# Mutations in a minibinder against a Variovorax response regulator

A protein surface that mixes hydrocarbon with charge poses a double problem: a binder must shield the nonpolar groups from water without leaving polar ones unpaired. The surface here, largely helical with adjoining loops, belongs to a response regulator of citrate/malate metabolism from an unclassified Variovorax, and the sequence may represent one domain of it. All structures and binding effects below are computed, and none has been tested by experiment.

Target sequence: MPLITFVAEDSEIVLDALIQALERLVQARVIGTATTAADSIAWLVANAEEWDLAVIDLYLNQGTGLEILTAVAERLPWQRVAILAIDPADPVRETCLSLGANAVFDKSTQLESFIEFCGRAGKSASTL

Starting binder, 66 residues: MNERIVKLFKELEEVIETRDEQDPEEVEYRIIMILLKLDVEFDIHGPSSEMYKYFQKIKAEVEKLI

This is the structural model for those sequences.
């Protein structure tokens, strides 16, 4: 069963590459994308029971991933949220985790760990 | 050219050259991860349109191999 996934990313280039990696390497199915915090929140709330994984770039051109994370802090038990950020300092990581993110990955240096996390999230979702 | 980008292109070349000596699933994983990393690096550093076009052409050819 595919990992039903939403991605918030404002770069079309990076978004297309993330979708390919998620669908080919994790057996995810990306059913929603957005480029702003407001559009991301609107999608995630409208589809609150439909997604297993939200992949959120912390720094968007309009809004921040922190706004999105706050909006989905209360969610279903299997729903996982992964934050991607360039060079996230420890206070940024701690803030994301305290707001309910399941993991935070450096977008330039921790992409393998990100993919491994997504693979584990898929296995957890299938057992529920 | 950014040193990280140069390193990633060299890693891609090495994976392609040795692909027949590796597990096909491992080759697919390595290629997809290198291409993702390159797209992220070009997004961070703002590639020239010529470098972007060159990378996209290589990407399209490489994707035929997996």
């Amino acid at each position: 069963m595919p990992l039903i996934t939403f991605v918030a990313e404002d770069s079309e280039i990076v978004l297309d590459a993330l979708i390919q990696a998620l669908e080919r390497l994790v057996q995810a199915r990306v059913i929603g994308t957005a480029t702003t915090a407001a559009d991301s929140i609107a999608w995630l709330v409208a589809n609150a029971e439909e997604w297993d994984l939200a992949v959120i770039d912390l720094y968007l051109n309009q809004g921040t991933g922190l706004e999105i994370l706050t909006a989905v802090a209360e969610r279903l038990p299997w729903q996982r949220v992964a934050i991607l950020a360039i060079d996230p300092a420890d206070p940024v990581r701690e803030t994301c985790l305290s707001l309910g993110a399941n993991a935070v990955f450096d977008k330039s240096t921790q992409l393998e760990s990100f993919i491994e996390f997504c693979g584990r999230a898929g296995k957890s979702a299938s057992t529920l | 050219m950014n040193e990280r980008i140069v390193k990633l292109f060299k890693e891609l070349e090495e994976v392609i050259e040795t692909r027949d000596e590796q597990d096909p699933e491992e080759v697919e994983y390595r290629i997809i991860m290198i291409l993702l990393k390159l797209d992220v690096e070009f997004d961070i550093h703002g590639p020239s349109s010529e470098m972007y076009k060159y990378f996209q052409k290589i990407k399209a050819e490489v994707e035929k191999l997996i």

The binder faces the target mainly with its second helix. Mutations always refer to the binder. Each variant is compared with the parent sequence, meaning the best design so far.

## The binder's flanks and helix 2

The first variant, p.Ile66Asp, changes the C-terminal residue, which grazes target Arg24. Computed binding goes down. Asp66 keeps no stable contact, so a nearby arginine does not guarantee a salt bridge, and the small nonpolar contact may have been useful.

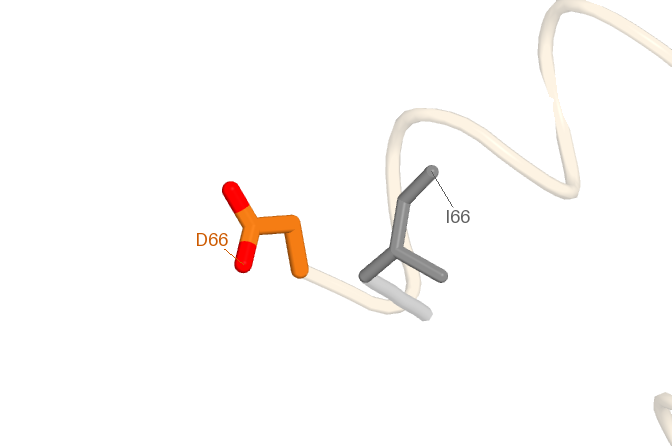
The p.Ile66Asp site, with the old binder overlaid on the new pose and no target residue near enough to draw; close-ups show old side chains in gray, new ones in orange and target residues in blue. In every panel, a dashed line is a polar contact in that particular model; the text goes by what most predictions agree on, which may be fewer bonds.

The next variant pairs p.Arg4Leu with p.Val40Gln. Binder Arg4, in helix 1, brushes target Ser108 and Thr109, while binder Val40 rests against target Val14 and Lys107. The pair is predicted to be strongly deleterious, and no reliable complex emerges. A polar amide may suit the nonpolar surroundings of position 40 poorly, but the two effects cannot be separated.

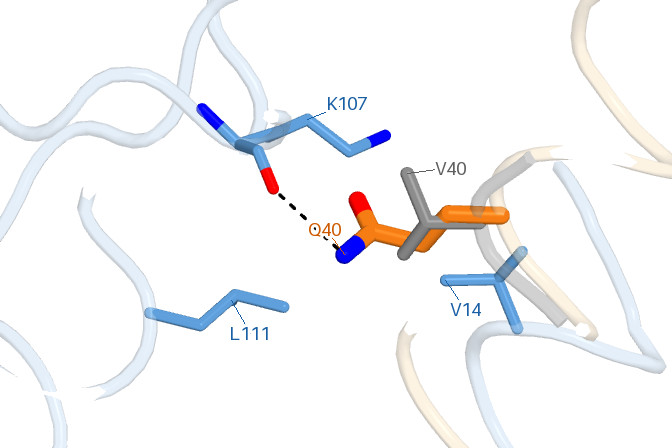
The p.Val40Gln mutation beside target Val14, Lys107 and Leu111.

Binder Leu36 lies against target Ala17, Leu18 and Leu111. Combining p.Leu36Ala with p.Val40Leu, at the valine just described, sends computed binding sharply down. Leu40 keeps the valine's partners, whereas Ala36 loses Leu18 and only skims Ala17 and Leu111. An underfilled hydrophobic patch is the likely cost, and it apparently outweighs relief of a like-charge approach between binder Asp43 and target Glu9. The bulkier Leu40 could also contribute.

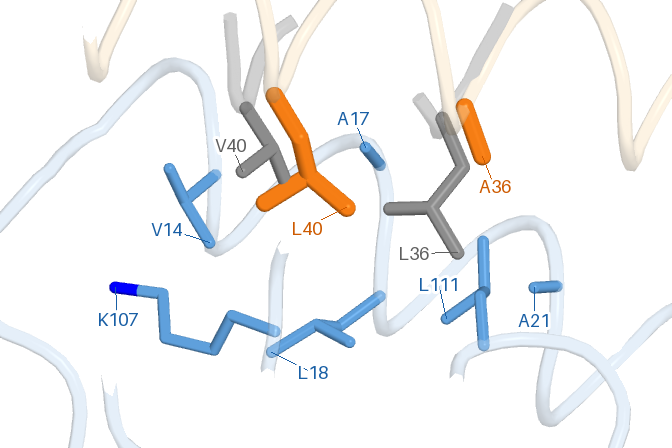
The p.Leu36Ala and p.Val40Leu mutations among target Val14, Ala17, Leu18, Lys107 and Leu111.

At the end of helix 2, p.Ile44Asn replaces a side chain that meets target Ile86. The change is predicted to be neutral. Asn44 still reaches Ile86, suggesting that this peripheral contact does not require a hydrocarbon side chain. The parent sequence is retained.

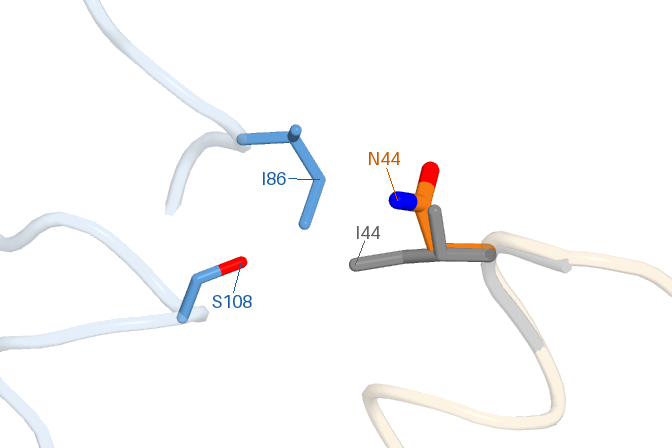
The p.Ile44Asn mutation near target Ile86 and Ser108.

The mutation p.Ile32Leu swaps isomers at a position contacting target Ala21, Arg24 and Leu25. It is predicted to be damaging. Leu32 keeps Arg24 and Leu25 but trades Ala21 for Gln20, and added contacts from binder Lys37 to target Glu112 and from binder Val40 to target Leu111 do not compensate. Since size is conserved, the branching of isoleucine probably fits this spot better.

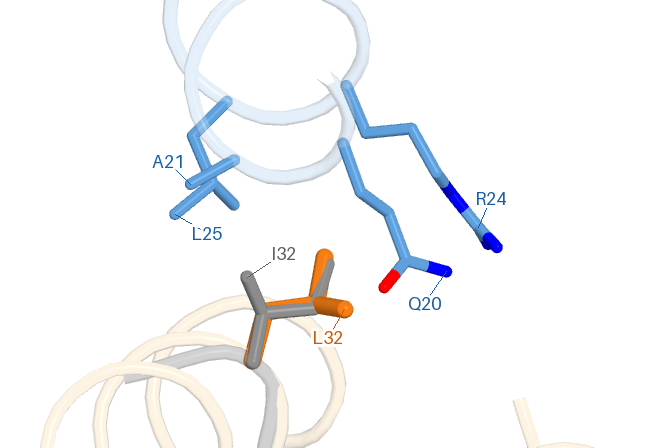
The p.Ile32Leu mutation with target Gln20, Ala21, Arg24 and Leu25.

## The connecting loop and the borders of the site

Binder Pro47, in the loop between helices 2 and 3, has no lasting contact with the target. The mutation p.Pro47Leu is predicted to be beneficial, and this variant becomes the parent sequence. Leu47 makes no lasting contact either, so the interface does not explain the gain. Removing proline's backbone constraint may let the loop settle differently.

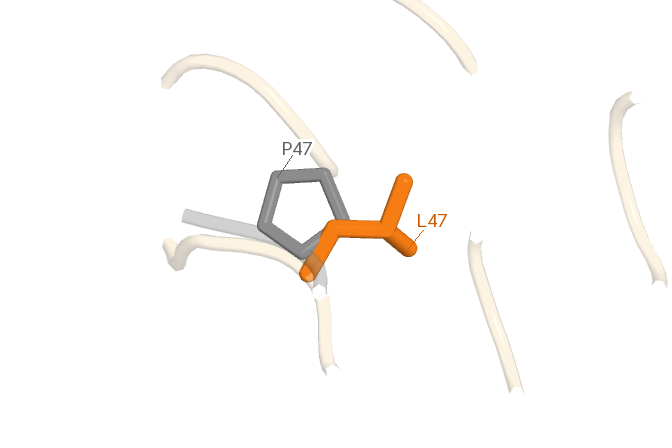
The p.Pro47Leu mutation, with no target residue close enough to draw.

Next, p.Glu28Arg alters the binder's salt-bridge partner for target Arg24, and p.Leu36Arg alters the residue covering target Ala17, Leu18 and Leu111. Computed binding falls steeply, with no dependable binding mode. Either change could be responsible: one would set positive charges face to face, and the other would push a charge into a hydrophobic patch.

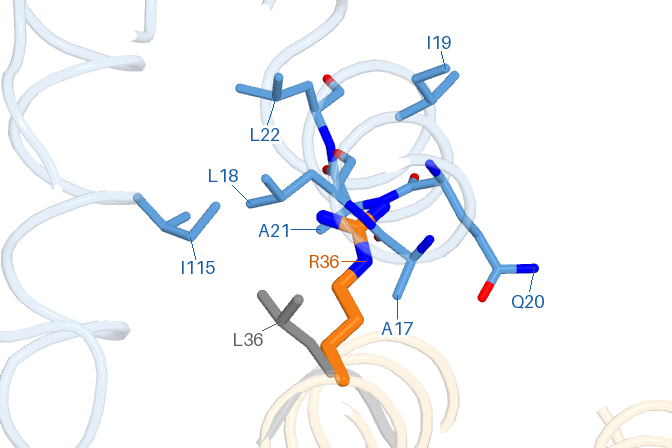
The p.Leu36Arg mutation, overlaid on the earlier design's pose, near target Ala17, Leu18, Ala21 and Ile115.

In helix 3, p.Glu63Leu replaces a residue in marginal contact with target Gln20. This is predicted to be tolerated, without a gain, and is not kept. Leu63 sits more fully against Gln20, but hydrocarbon beside a polar amide probably offers little.

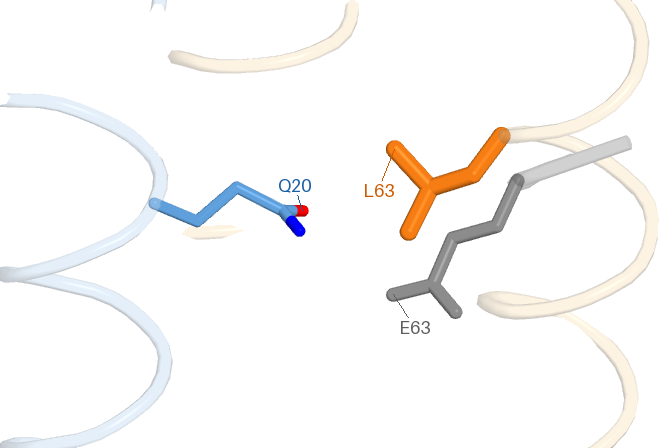
The p.Glu63Leu mutation beside target Gln20.

The mutation p.Lys37Val removes the binder lysine that forms a salt bridge with target Glu112. It is predicted to be deleterious. Val37 only brushes target Ser108 and Leu111. Binder Arg30 takes over the pairing with Glu112, and binder Arg4 hydrogen-bonds to the Ser108 backbone, yet these apparently do not replace the lysine. Valine's low helix propensity may add to the cost.

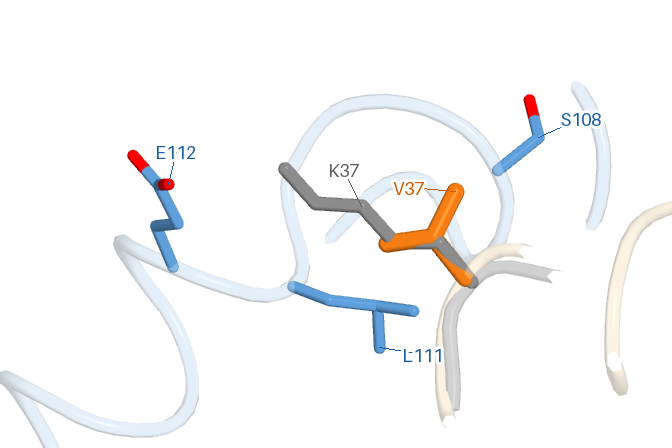
The p.Lys37Val mutation with target Ser108, Leu111 and Glu112.

## The surface around target Leu25

Binder Tyr29 leans on target Leu25, and binder Ile32 covers target Ala21, Arg24 and Leu25. With p.Tyr29Arg and p.Ile32Lys together, the predicted effect is severely damaging, and the binder cannot be placed with confidence. Both mutations bring positive charge to a nonpolar surface next to Arg24, a plausible cause, though their shares are unknown.

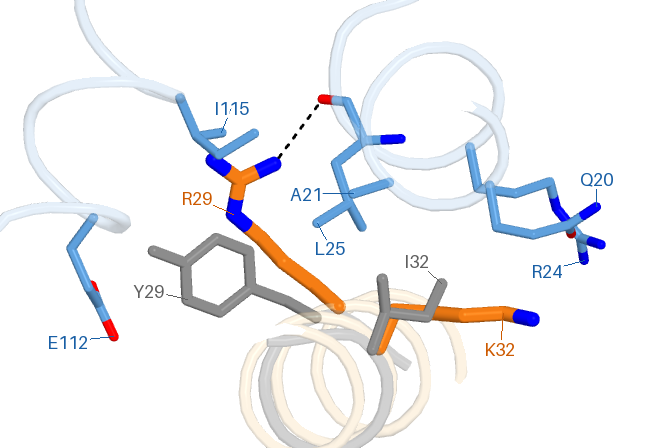
The p.Tyr29Arg and p.Ile32Lys mutations near target Ala21, Arg24, Leu25 and Ile115.

A separate variant, p.Tyr29Glu, changes only the tyrosine resting on target Leu25. Computed binding goes down. Glu29 still touches Leu25, but a carboxylate presumably covers leucine less well than an aromatic ring does. Target Glu112 is also nearby and could repel it.

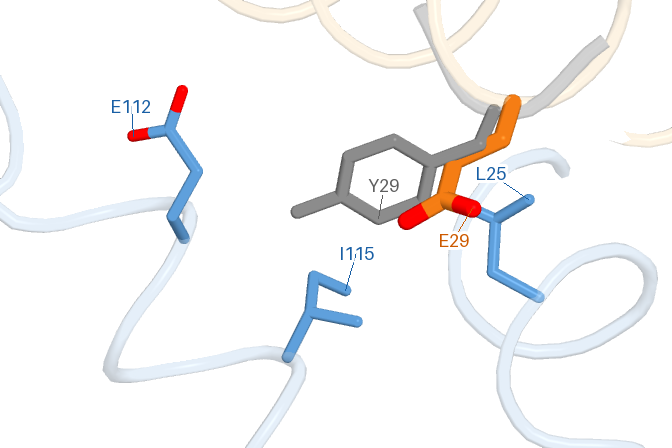
The p.Tyr29Glu mutation with target Leu25, Glu112 and Ile115.

## The surface around target Ala17

Binder Asp39 lies against target Ile13 and Ala17, while binder Glu41 grazes target Ser108. The combination of p.Asp39Thr and p.Glu41Gln is predicted to be advantageous, and both join Leu47 in the parent sequence. Thr39 keeps the aspartate's partners and adds Val14, while Gln41 remains marginal. Binder Lys37 gains close contact with target Glu112, and binder Val40 loses Val14. Threonine's methyl group plausibly suits this nonpolar surface better than a carboxylate, but the gain belongs to the pair, which also removes two negative charges.

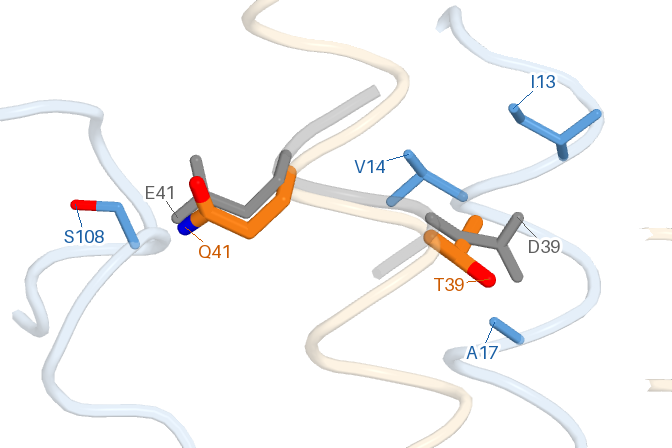
The p.Asp39Thr and p.Glu41Gln mutations with target Ile13, Val14, Ala17 and Ser108.

The mutations p.Ile32Val and p.Leu36Val shorten the residues that span target Ala21, Arg24 and Leu25, and target Ala17, Leu18 and Leu111, respectively. Together they are predicted to be deleterious. Val32 no longer reaches Arg24, and Val36 no longer reaches Leu18. Helix 3 also changes partners: binder Lys59 pairs with target Asp16 and binder Ile66 meets Arg24, while binder Glu63 loses a hydrogen bond to target Gln20. The valines seem too short to fill the interface.

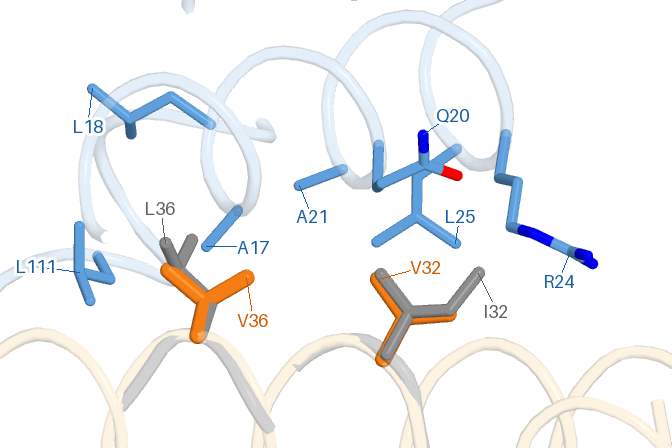
The p.Ile32Val and p.Leu36Val mutations among target Ala17, Leu18, Ala21, Arg24, Leu25 and Leu111.

## Helices 3 and 1, and the surface around target Ile115

At the start of helix 3, p.Ser49Pro changes a residue with no persistent target contact. The predicted effect is neutral, and the parent sequence stands. Pro49 also stays clear of the target, and a helix's first turn commonly accommodates proline.

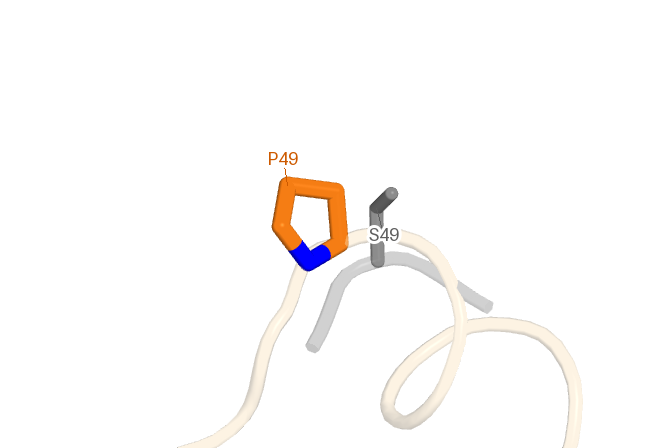
The p.Ser49Pro mutation, with no target residue within drawing range.

In helix 1, p.Lys10Ser likewise affects a residue without a regular target partner. Computed binding is essentially unchanged, and the mutation is not carried forward. Ser10 gains no partner, consistent with a position outside the interface.

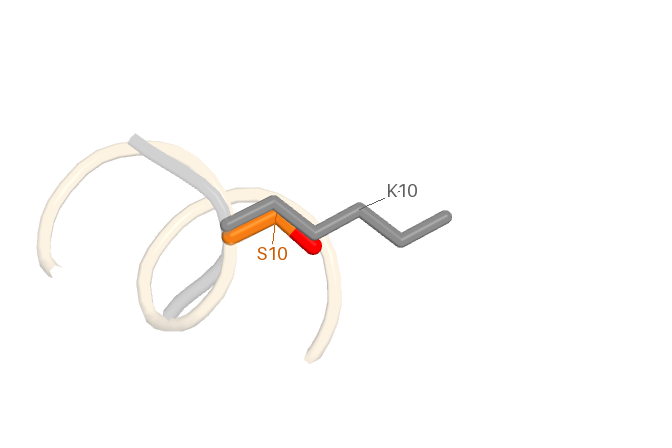
The p.Lys10Ser mutation, with no target residue nearby to show.

Binder Met33 nestles among target Leu25, Leu111, Glu112 and Ile115, and binder Arg4 lightly contacts target Ser108 and Thr109. Introducing p.Arg4Glu with p.Met33Phe is predicted to be damaging. Phe33 keeps the methionine's partners, Glu4 loses steady contact, and binder Ile44 now meets Ser108. A rigid ring may fit less well than flexible methionine, or the charge reversal may be responsible.

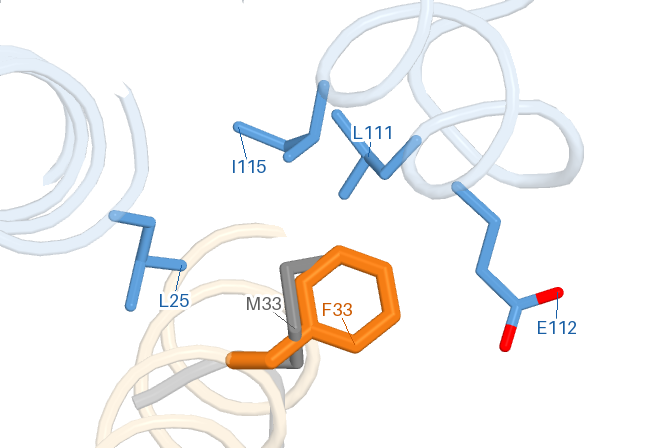
The p.Met33Phe mutation among target Leu25, Leu111, Glu112 and Ile115.

## What the predictions favor

The best design carries p.Asp39Thr, p.Glu41Gln and p.Pro47Leu. It is predicted to bind better than the starting binder, with a confidently modeled interface.

Best design: MNERIVKLFKELEEVIETRDEQDPEEVEYRIIMILLKLTVQFDIHGLSSEMYKYFQKIKAEVEKLI

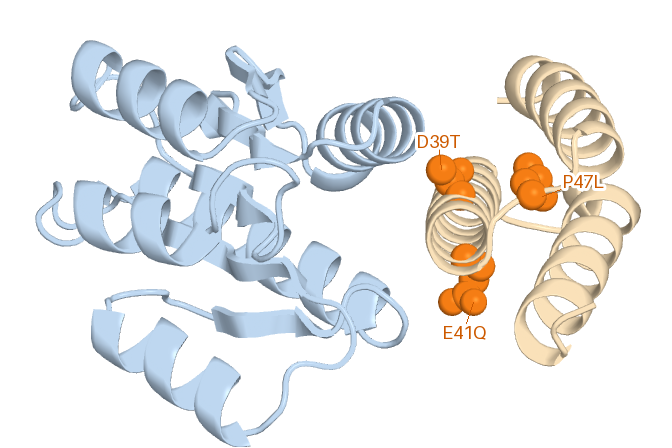
The final complex, with the target in pale blue, the binder in pale orange and side chains that differ from the start as orange spheres.

The predictions favor a closely fitted hydrophobic face on binder helix 2: aromatic Tyr29 on target Leu25, branched Ile32 over Ala21, Met33 against Leu111 and Ile115, Leu36 reaching Leu18, and Val40 beside Lys107 and Leu111. The preferences at 33, 36 and 40 rest on paired mutations and are less certain. Uncharged Thr39, introduced alongside Gln41, appears to suit target Ile13, Val14 and Ala17.

Polar partners border this face. Binder Glu28 and Lys37 form salt bridges with target Arg24 and Glu112, and binder Asp43 and Glu63 hydrogen-bond to target Ser11 and Gln20. Leucine is favored over proline at binder position 47, while positions 10, 44, 49 and 63 accept the substitutions tried. The predictions argue against putting charge on the hydrophobic face, shortening its central side chains, disrupting its salt bridges or replacing the terminal isoleucine with aspartate.